# Fitting a nanobody to an ACT domain protein from Spirosoma

How do you grip a surface where greasy side chains sit among charged ones? Our target, an ACT domain-containing protein from Spirosoma, poses that problem across a helix, an acidic loop and a stretch of beta strand. Covering its nonpolar groups is favorable, but any polar group buried along the way needs a partner to replace the water it loses. The structures and binding effects I describe, however believable, are computed and have not been measured.

Here is the target: MNVNTNAIDWYQVSYAITGFDRPSFVRDIAEVIPQDDTCQLTQLCFEADGVRASGWLTVRVQQKQGFITIDNRLRAVRGIVSVKADQSQFANS

And here is the starting nanobody: QVQLQESGGGLVQAGGSLRLSCAASGRTDSILYMGWYRQAPGKEREFVATIYSSGATAYADSVKGRFTISRDNAKNTVYLQMNSLKPEDTAVYYCAAVVFEVSGGRRRRVRLYDYWGQGTQVTVSS

Backbone model:
């Protein structure tokens, strides 16, 4: 990695999520997202009432394969009902 | 809502070891994960290691096998054990925490915020 890292396109996706709420539901969702050189959780906004939860989160990845891994991890969180990626948001045009 | 205080930096010869500490105070029950980043002169801040509240960890490739991140929940403190240090590890090391912020009553809203420590200098001489 060099000082030209801002010339590398990061891919961004938002995931819309619904599920059954529980004390750690939103925390478990956030924790499946890697936080390292290759992936960053950049935003998260959820509403939850102890029964249902819904919201979205946004990640940046250096490689498109990261989206598949994240999708699989999200779907494995206990209580998940739906996970929908908004792939139009990671296209810069 | 969260304050982070690093300690443990210093001067060490190549091949040596240091242990950094990051003590968290405030709303520490809201911390999702904590980690270490570093910034060498003239370079961008780079990821070093993360520890999640679950205990899972992640490392930058450049430090795998040499650095170990750990947590003492009783002290709300995260450590970075740095072994086999190289001159290339010379940098200011920053502790960071990613925190859930919750607002609203019955129907709560959850968002993320980042908090950073002030940094501690690590200098590895050849």
């Amino acid at each position: 990695m060099n000082v030209n890292t801002n010339a590398i396109d990061w891919y961004q996706v938002s995931y819309a999520i619904t599920g059954f709420d529980r004390p750690s539901f939103v925390r478990d969702i956030a924790e499946v997202i890697p936080q390292d050189d290759t992936c960053q959780l950049t935003q998260l906004c959820f509403e939850a009432d102890g029964v249902r939860a819904s919201g979205w989160l946004t990640v940046r990845v250096q490689q498109k394969q990261g989206f598949i891994t994240i999708d699989n991890r999200l779907r494995a969180v206990r209580g998940i009902v739906s996970v929908k990626a908004d792939q139009s948001q990671f296209a810069n045009s | 809502q969260v304050q982070l205080q690093e300690s443990g930096g210093g001067l060490v010869q190549a091949g040596g070891s240091l242990r950094l500490s990051c003590a968290a105070s405030g709303r520490t029950d809201s911390i999702l994960y904590m980690g270490w980043y570093r910034q060498a002169p003239g370079k961008e801040r780079e990821f070093v290691a993360t520890i999640y509240s679950s205990g899972a960890t992640a490392y930058a490739d450049s430090v795998k096998g040499r650095f170990t991140i750990s947590r003492d929940n009783a002290k709300n403190t995260v450590y970075l054990q740095m072994n086999s240090l190289k001159p290339e590890d010379t940098a200011v090391y920053y502790c960071a925490a990613v925190v859930f912020e919750v607002s609203g009553g019955r129907r709560r809203r959850v968002r993320l915020y980042d908090y950073w420590g002030q940094g501690t200098q690590v200098t590895v001489s050849s």

Numbering runs sequentially along each chain, not by an antibody scheme. At the start, the binder's CDR1 and CDR2 loops meet the target's helix and the loop after it, while CDR3 pairs with the strand. A script chooses the mutations, all in the binder. Each variant is built on and compared with the best design so far, the incumbent, and only a predicted improvement is carried forward.

1. We begin with S to L at position 54 in CDR2, where serine grazes target E31. The mutation is predicted neither to help nor to hurt binding. Leucine also just grazes E31, so its extra carbons probably find little to cover.

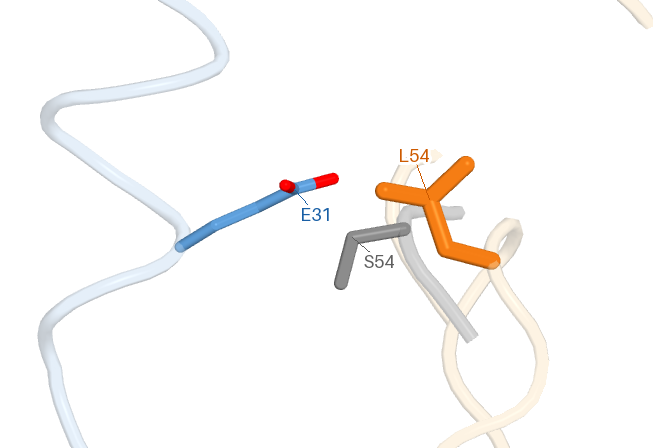
S to L at position 54 beside target E31, with the old side chain gray, the new one orange and target residues blue. Each close-up shows one of several predicted models, with close polar atoms joined by dashes; the text follows the consensus of the predictions, so the two can differ.

2. Next come Y to H at position 52, V to Y at position 110 and L to I at position 112. In CDR2, Y52 rests on target E31 and hydrogen-bonds to the backbone of I33 and Q35. In CDR3, V110 touches target V26 and pairs backbones with F46, while L112 lies on target L41 and L44. In the model, these mutations make the binder stickier, and all three enter the incumbent. Y110 adds packing against target F46, I112 adds target T42 and Q43, and H52 only brushes target E31. Fuller coverage of the strand may explain the gain, though this variant cannot apportion credit.

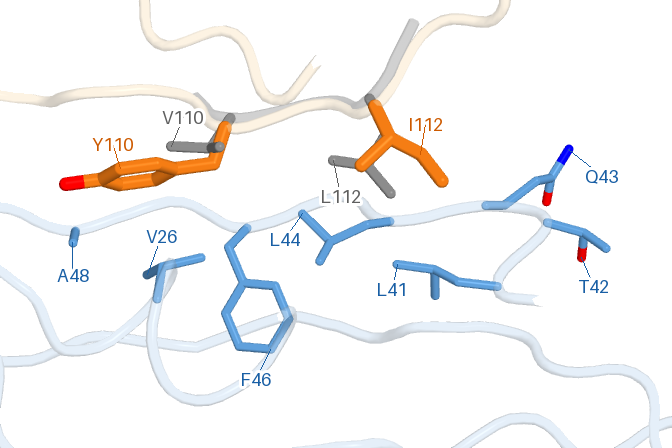
V to Y at position 110 and L to I at position 112, with target V26, L41, L44 and F46.

3. Take T to V at position 50 in CDR2, where threonine hydrogen-bonds to the backbone of target Q35. The modelled interface binds no differently. Valine packs against Q35 instead, perhaps an even trade.

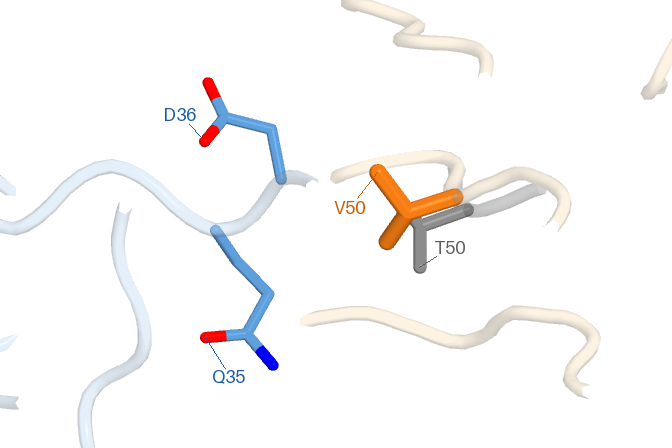
T to V at position 50, with target Q35 and D36.

4. In CDR3 we combine R to S at position 107, R to L at position 108 and D to S at position 114. The arginines form salt bridges with target E47 and D21 respectively, while binder D114 has no steady partner. With these mutations, the complex is expected to be about as stable as before. Both bridges go, but L108 keeps the backbone bond to target A48. Water may compete well enough that these bridges contribute little.

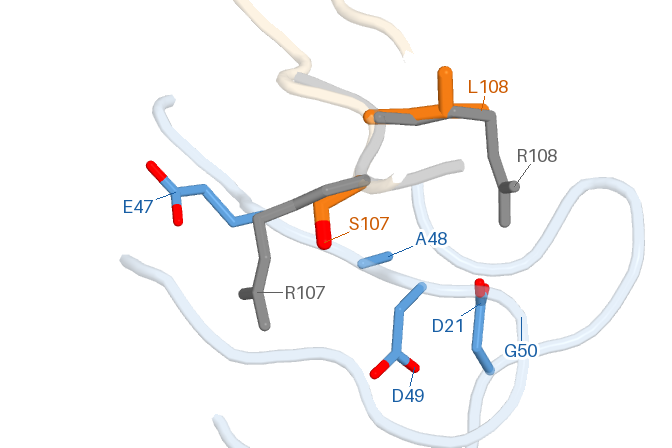
R to S at position 107 and R to L at position 108, with target D21, E47, A48 and D49.

5. Now try R to W at position 106, R to F at position 108 and R to Y at position 111. R106 skims target A48 and D49, R108 bridges to target D21, and R111 leans on target C45. Predicted affinity turns out lower. W106 finds no lasting contact, F108 keeps only its backbone bond, and Y111 hardly reaches target L44. These rings seem to add bulk without finding a pocket, though none can be blamed alone.

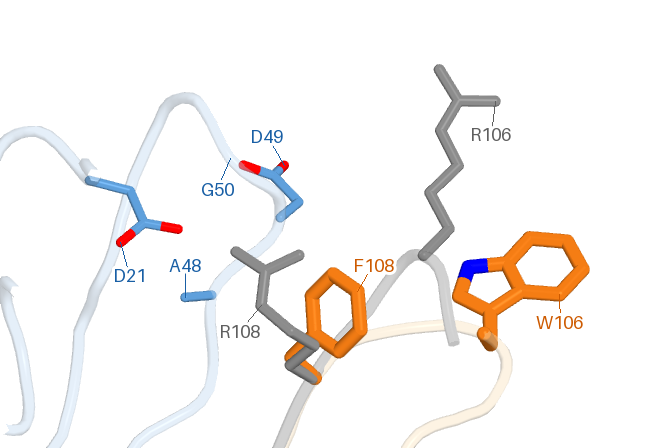
R to W at position 106 and R to F at position 108, with target D21, A48 and D49.

6. This variant carries F to W at position 100, R to Y at position 107 and R to N at position 111. F100, in CDR3, spans target V26, R27, A30 and L44, and the arginines meet target E47 and C45. The prediction flags a possible large loss of affinity. Y107 lies on target D49 and N111 bonds to the backbone of target L44, but W100 loses target A30 and L44. Tryptophan may fit poorly between helix and strand, although its effect is not isolated.

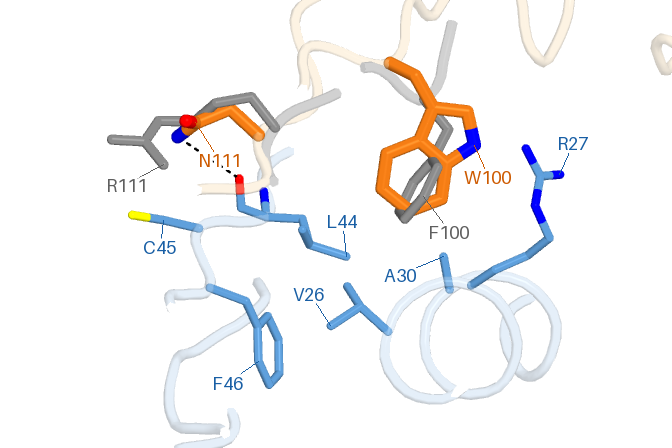
F to W at position 100 and R to N at position 111, with target V26, R27, A30, L44 and C45.

7. Consider R to A at position 111, where arginine lies against target C45. Computed binding is neither helped nor hurt. Alanine makes only glancing contact with target L44, which suggests the C45 contact is dispensable.

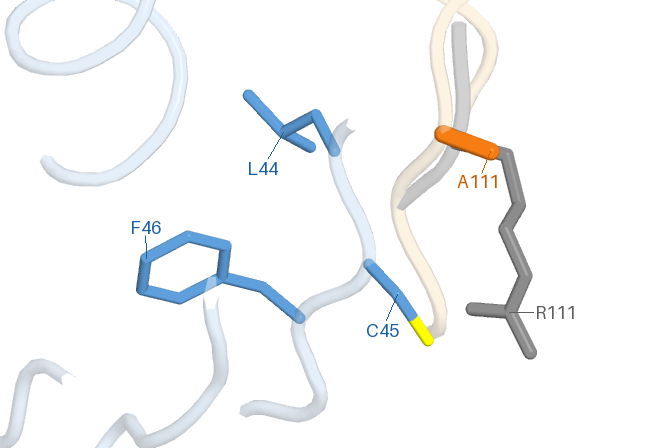
R to A at position 111, with target L44, C45 and F46.

8. Next door is I to D at position 112, where isoleucine covers target L41 through L44. This leaves the modelled binder less sticky. Aspartate gains a hydrogen bond to the backbone of target L44 but gives up L41 and T42. That bond probably cannot repay the lost packing and the cost of partly burying a charge.

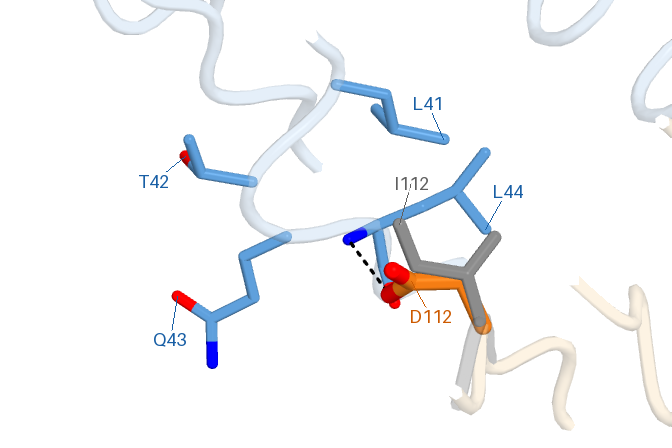
I to D at position 112, with target L41 through L44.

9. Against that same stretch of strand, we try I to M at position 112. The interface is predicted to bind worse. Methionine retains target L41, T42 and Q43 but loses L44. Being greasy is apparently not enough, and isoleucine's stiffer, branched shape may matter.

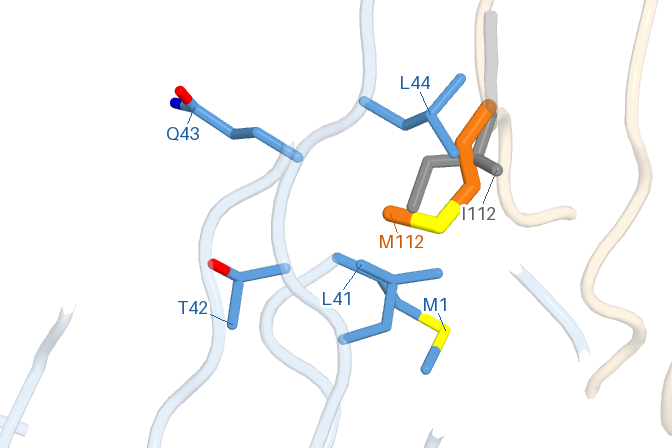
I to M at position 112, with target M1 and L41 through L44.

10. Now comes R to W at position 108, where arginine bridges to target D21 and pairs backbones with A48. With tryptophan, the computed complex is about as stable as before. The backbone bond survives, and new packing on target A48 and D49 may offset the missing bridge.

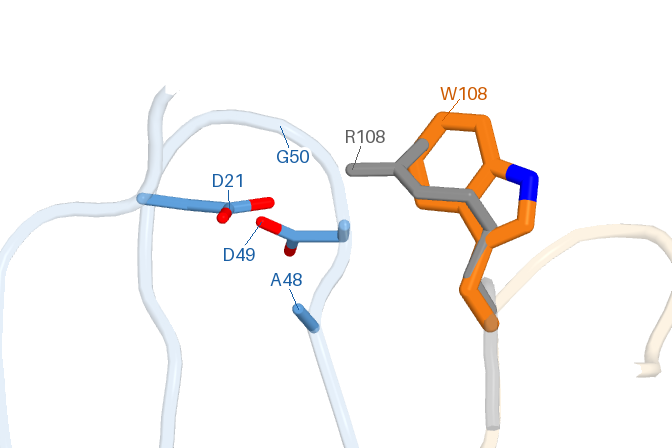
R to W at position 108, with target D21, A48 and D49.

11. In CDR1 we make Y to L at position 33, where tyrosine rests on target Q35. Predicted affinity comes out essentially unchanged. Leucine rests there too, so this contact seems not to need a ring.

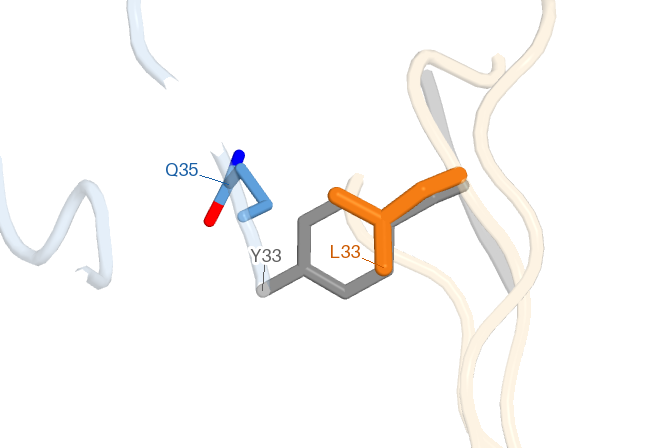
Y to L at position 33, with target Q35.

12. In CDR2 we make A to Y at position 58, where alanine scarcely reaches target Q35 and D36. The model flags a possible affinity gain, and Y58 joins the incumbent. The ring lies against target P34 and D36. Binder H52 now engages P34 as well, and binder Y33 bonds to the backbone of target A30. Aromatic rings pack well on proline, so filling this gap plausibly settles the neighboring contacts.

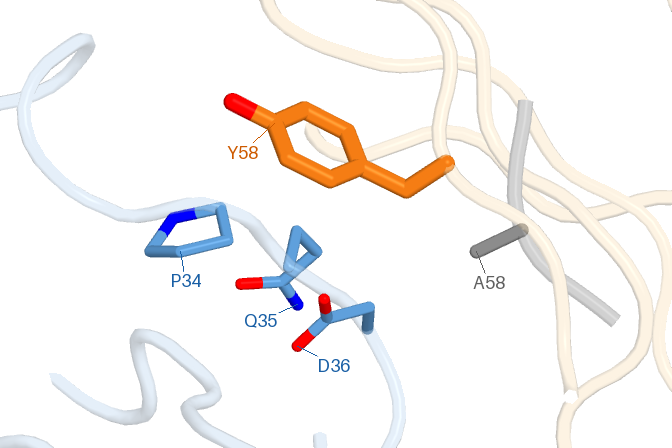
A to Y at position 58, with target P34, Q35 and D36.

13. Back in CDR3 is R to S at position 111, where arginine still contacts target C45. The mutation is computed to help binding, so we keep it. Serine merely brushes target L44, while binder H52 gains a hydrogen bond and packing with target E31, and contacts with target M1 and V3 disappear. The local contacts do not explain the gain, particularly since alanine made no evident difference in an earlier incumbent.

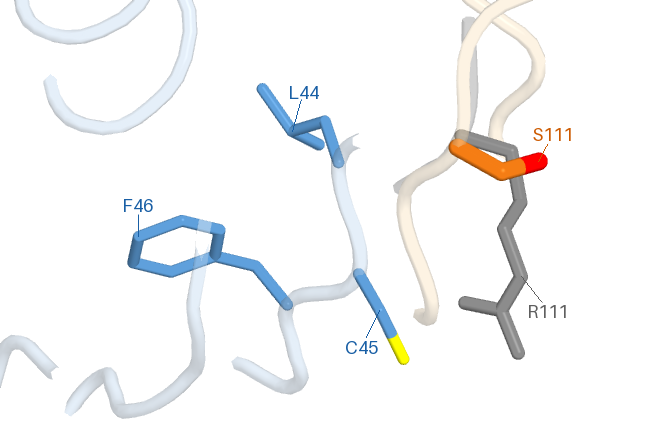
R to S at position 111, with target L44, C45 and F46.

14. Consider Y to N at position 33, where tyrosine now touches target Q35 and L41 and bonds to the backbone of A30. The modelled binder is hardly more or less sticky. Asparagine keeps only Q35, so tyrosine's additional contacts appear to be worth little.

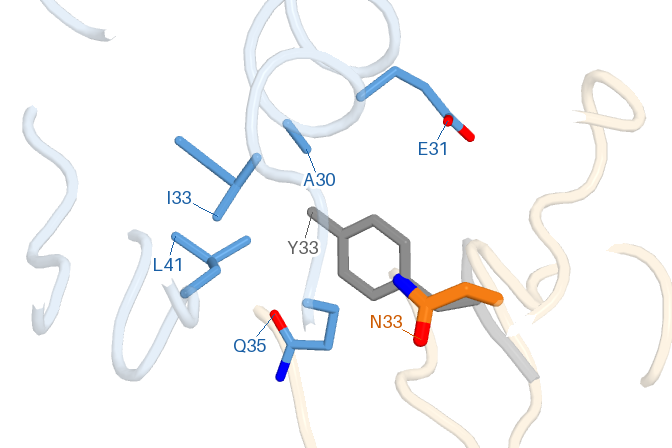
Y to N at position 33, with target A30, Q35 and L41.

15. We combine L to I at position 32, Y to L at position 33 and F to L at position 100. L32 touches target R27 and A30, Y33 has the contacts just described, and F100 meets target V26, R27 and L44. The predicted interface binds much the same. I32 adds target E31, L33 keeps only target Q35, and L100 loses target L44. Retaining nonpolar cover over the helix may be sufficient.

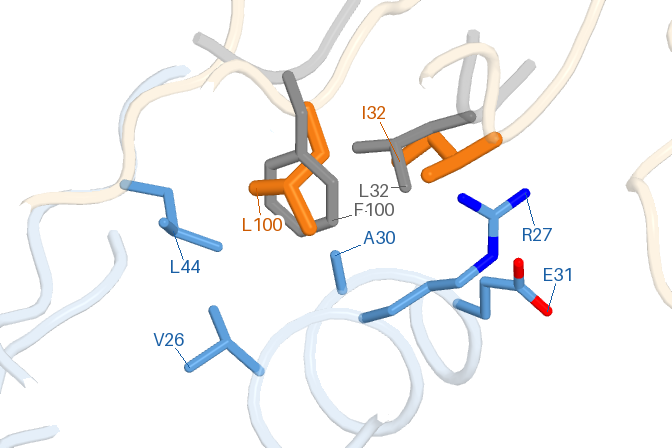
L to I at position 32 and F to L at position 100, with target V26, R27, A30, E31 and L44.

16. Now take H to Y at position 52, restoring the starting residue. Histidine packs against target E31 and P34, and hydrogen-bonds to E31 and the backbone of I33 and P34. With tyrosine, the complex is expected to be less stable. Y52 touches target E31 and Q35, but of those bonds only the one to I33 remains. Histidine's compact ring, with its two nitrogens, probably suits this polar corner better, at least with binder Y58 present.

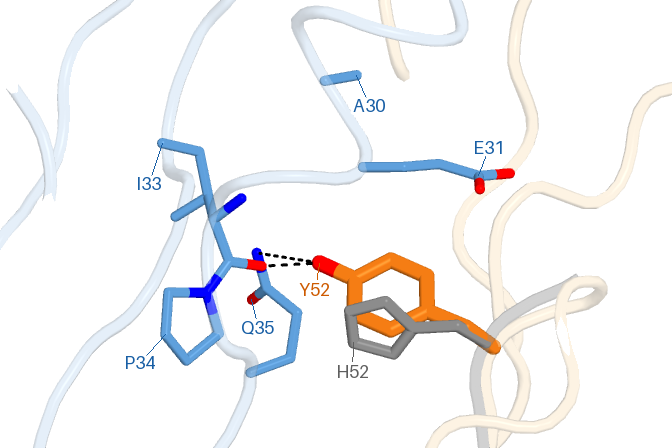
H to Y at position 52, with target E31, I33, P34 and Q35.

17. Next are H to W at position 52, R to W at position 109 and Y to L at position 110. H52 holds that same network, R109 skims target F46 and E47, and Y110 covers target V26 and F46. Computed affinity turns out far lower. W109 lies on target E47 and L110 keeps tyrosine's partners, while W52 touches target A30, E31 and Q35 without hydrogen bonding. The lost network is a plausible cause, but the other mutations may share the blame.

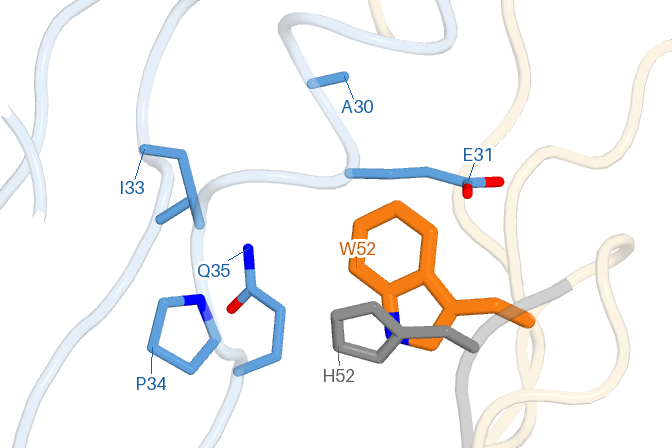
H to W at position 52, with target A30, E31, I33, P34 and Q35.

18. Here is Y to R at position 110, where the ring covers target V26 and F46. The prediction warns of a possible steep drop in affinity. Arginine keeps the backbone pairing and gains a salt bridge to target D21, yet stops packing on F46, and binder F100 loses target R27 and L44. A charge pair seems a poor substitute for this nonpolar cluster.

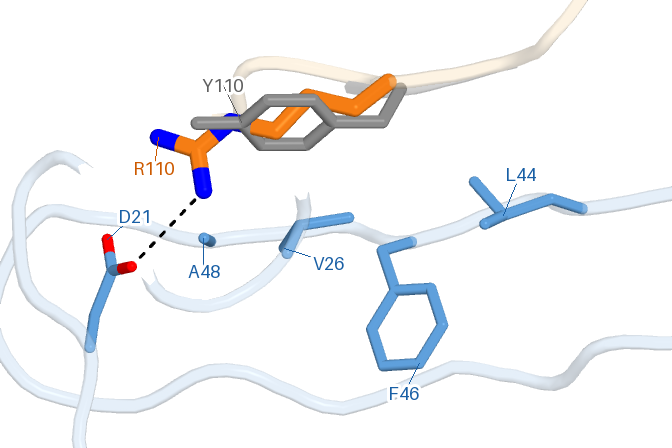
Y to R at position 110, with target D21, V26, L44 and F46.

19. We combine Y to T at position 33, H to R at position 52 and S to V at position 111. Y33 meets target A30, Q35 and L41, H52 engages target E31, I33 and P34, and S111 grazes target L44. Together, the mutations are predicted to hurt binding. T33 keeps only target Q35, and V111 contacts target C45. R52 bonds to the backbone of target E31 and I33 but loses P34. The altered network may be responsible, though we cannot separate the effects.

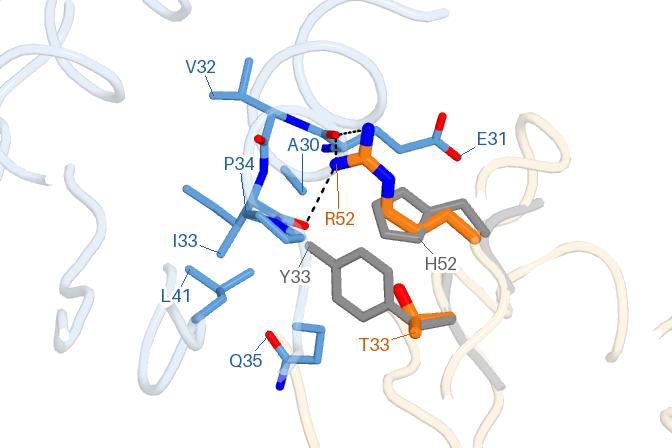
Y to T at position 33 and H to R at position 52, with target A30, E31, I33, P34, Q35 and L41.

The best design is therefore variant 13, which carries H52, Y58, Y110, S111 and I112. It is predicted to bind far better than the start, with a confidently modelled interface.

Its sequence is: QVQLQESGGGLVQAGGSLRLSCAASGRTDSILYMGWYRQAPGKEREFVATIHSSGATYYADSVKGRFTISRDNAKNTVYLQMNSLKPEDTAVYYCAAVVFEVSGGRRRRYSIYDYWGQGTQVTVSS

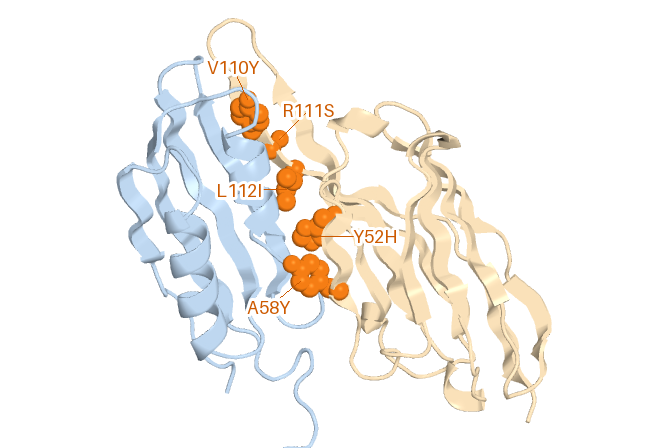
The final complex, with the target pale blue, the binder pale orange and side chains that differ from the start as orange spheres.

So what does this target want? Along its strand, the predictions favor backbone pairing through binder positions 108 and 110, backed by well-fitted nonpolar side chains. That means tyrosine at 110 over target V26 and F46, and isoleucine at 112 against target L41 and L44. Binder F100 links this patch to the helix, although leucine is tolerated there in one combination.

At the helix and loop, the predictions favor a compact hydrogen-bonding histidine at binder position 52 and a tyrosine at 58 against target P34. Binder S53 and S54 also bond to target E31, and the CDR1 backbone holds target R27. Serine is favored at binder position 111 for unclear reasons, while positions 33 and 108 accept varied side chains.

The predictions argue against arginine at 110, aspartate or methionine at 112, and bulkier residues at 52, and more tentatively against loading CDR3 with extra large rings. Acidic as this site is, they favor close packing and well-placed hydrogen bonds over salt bridges.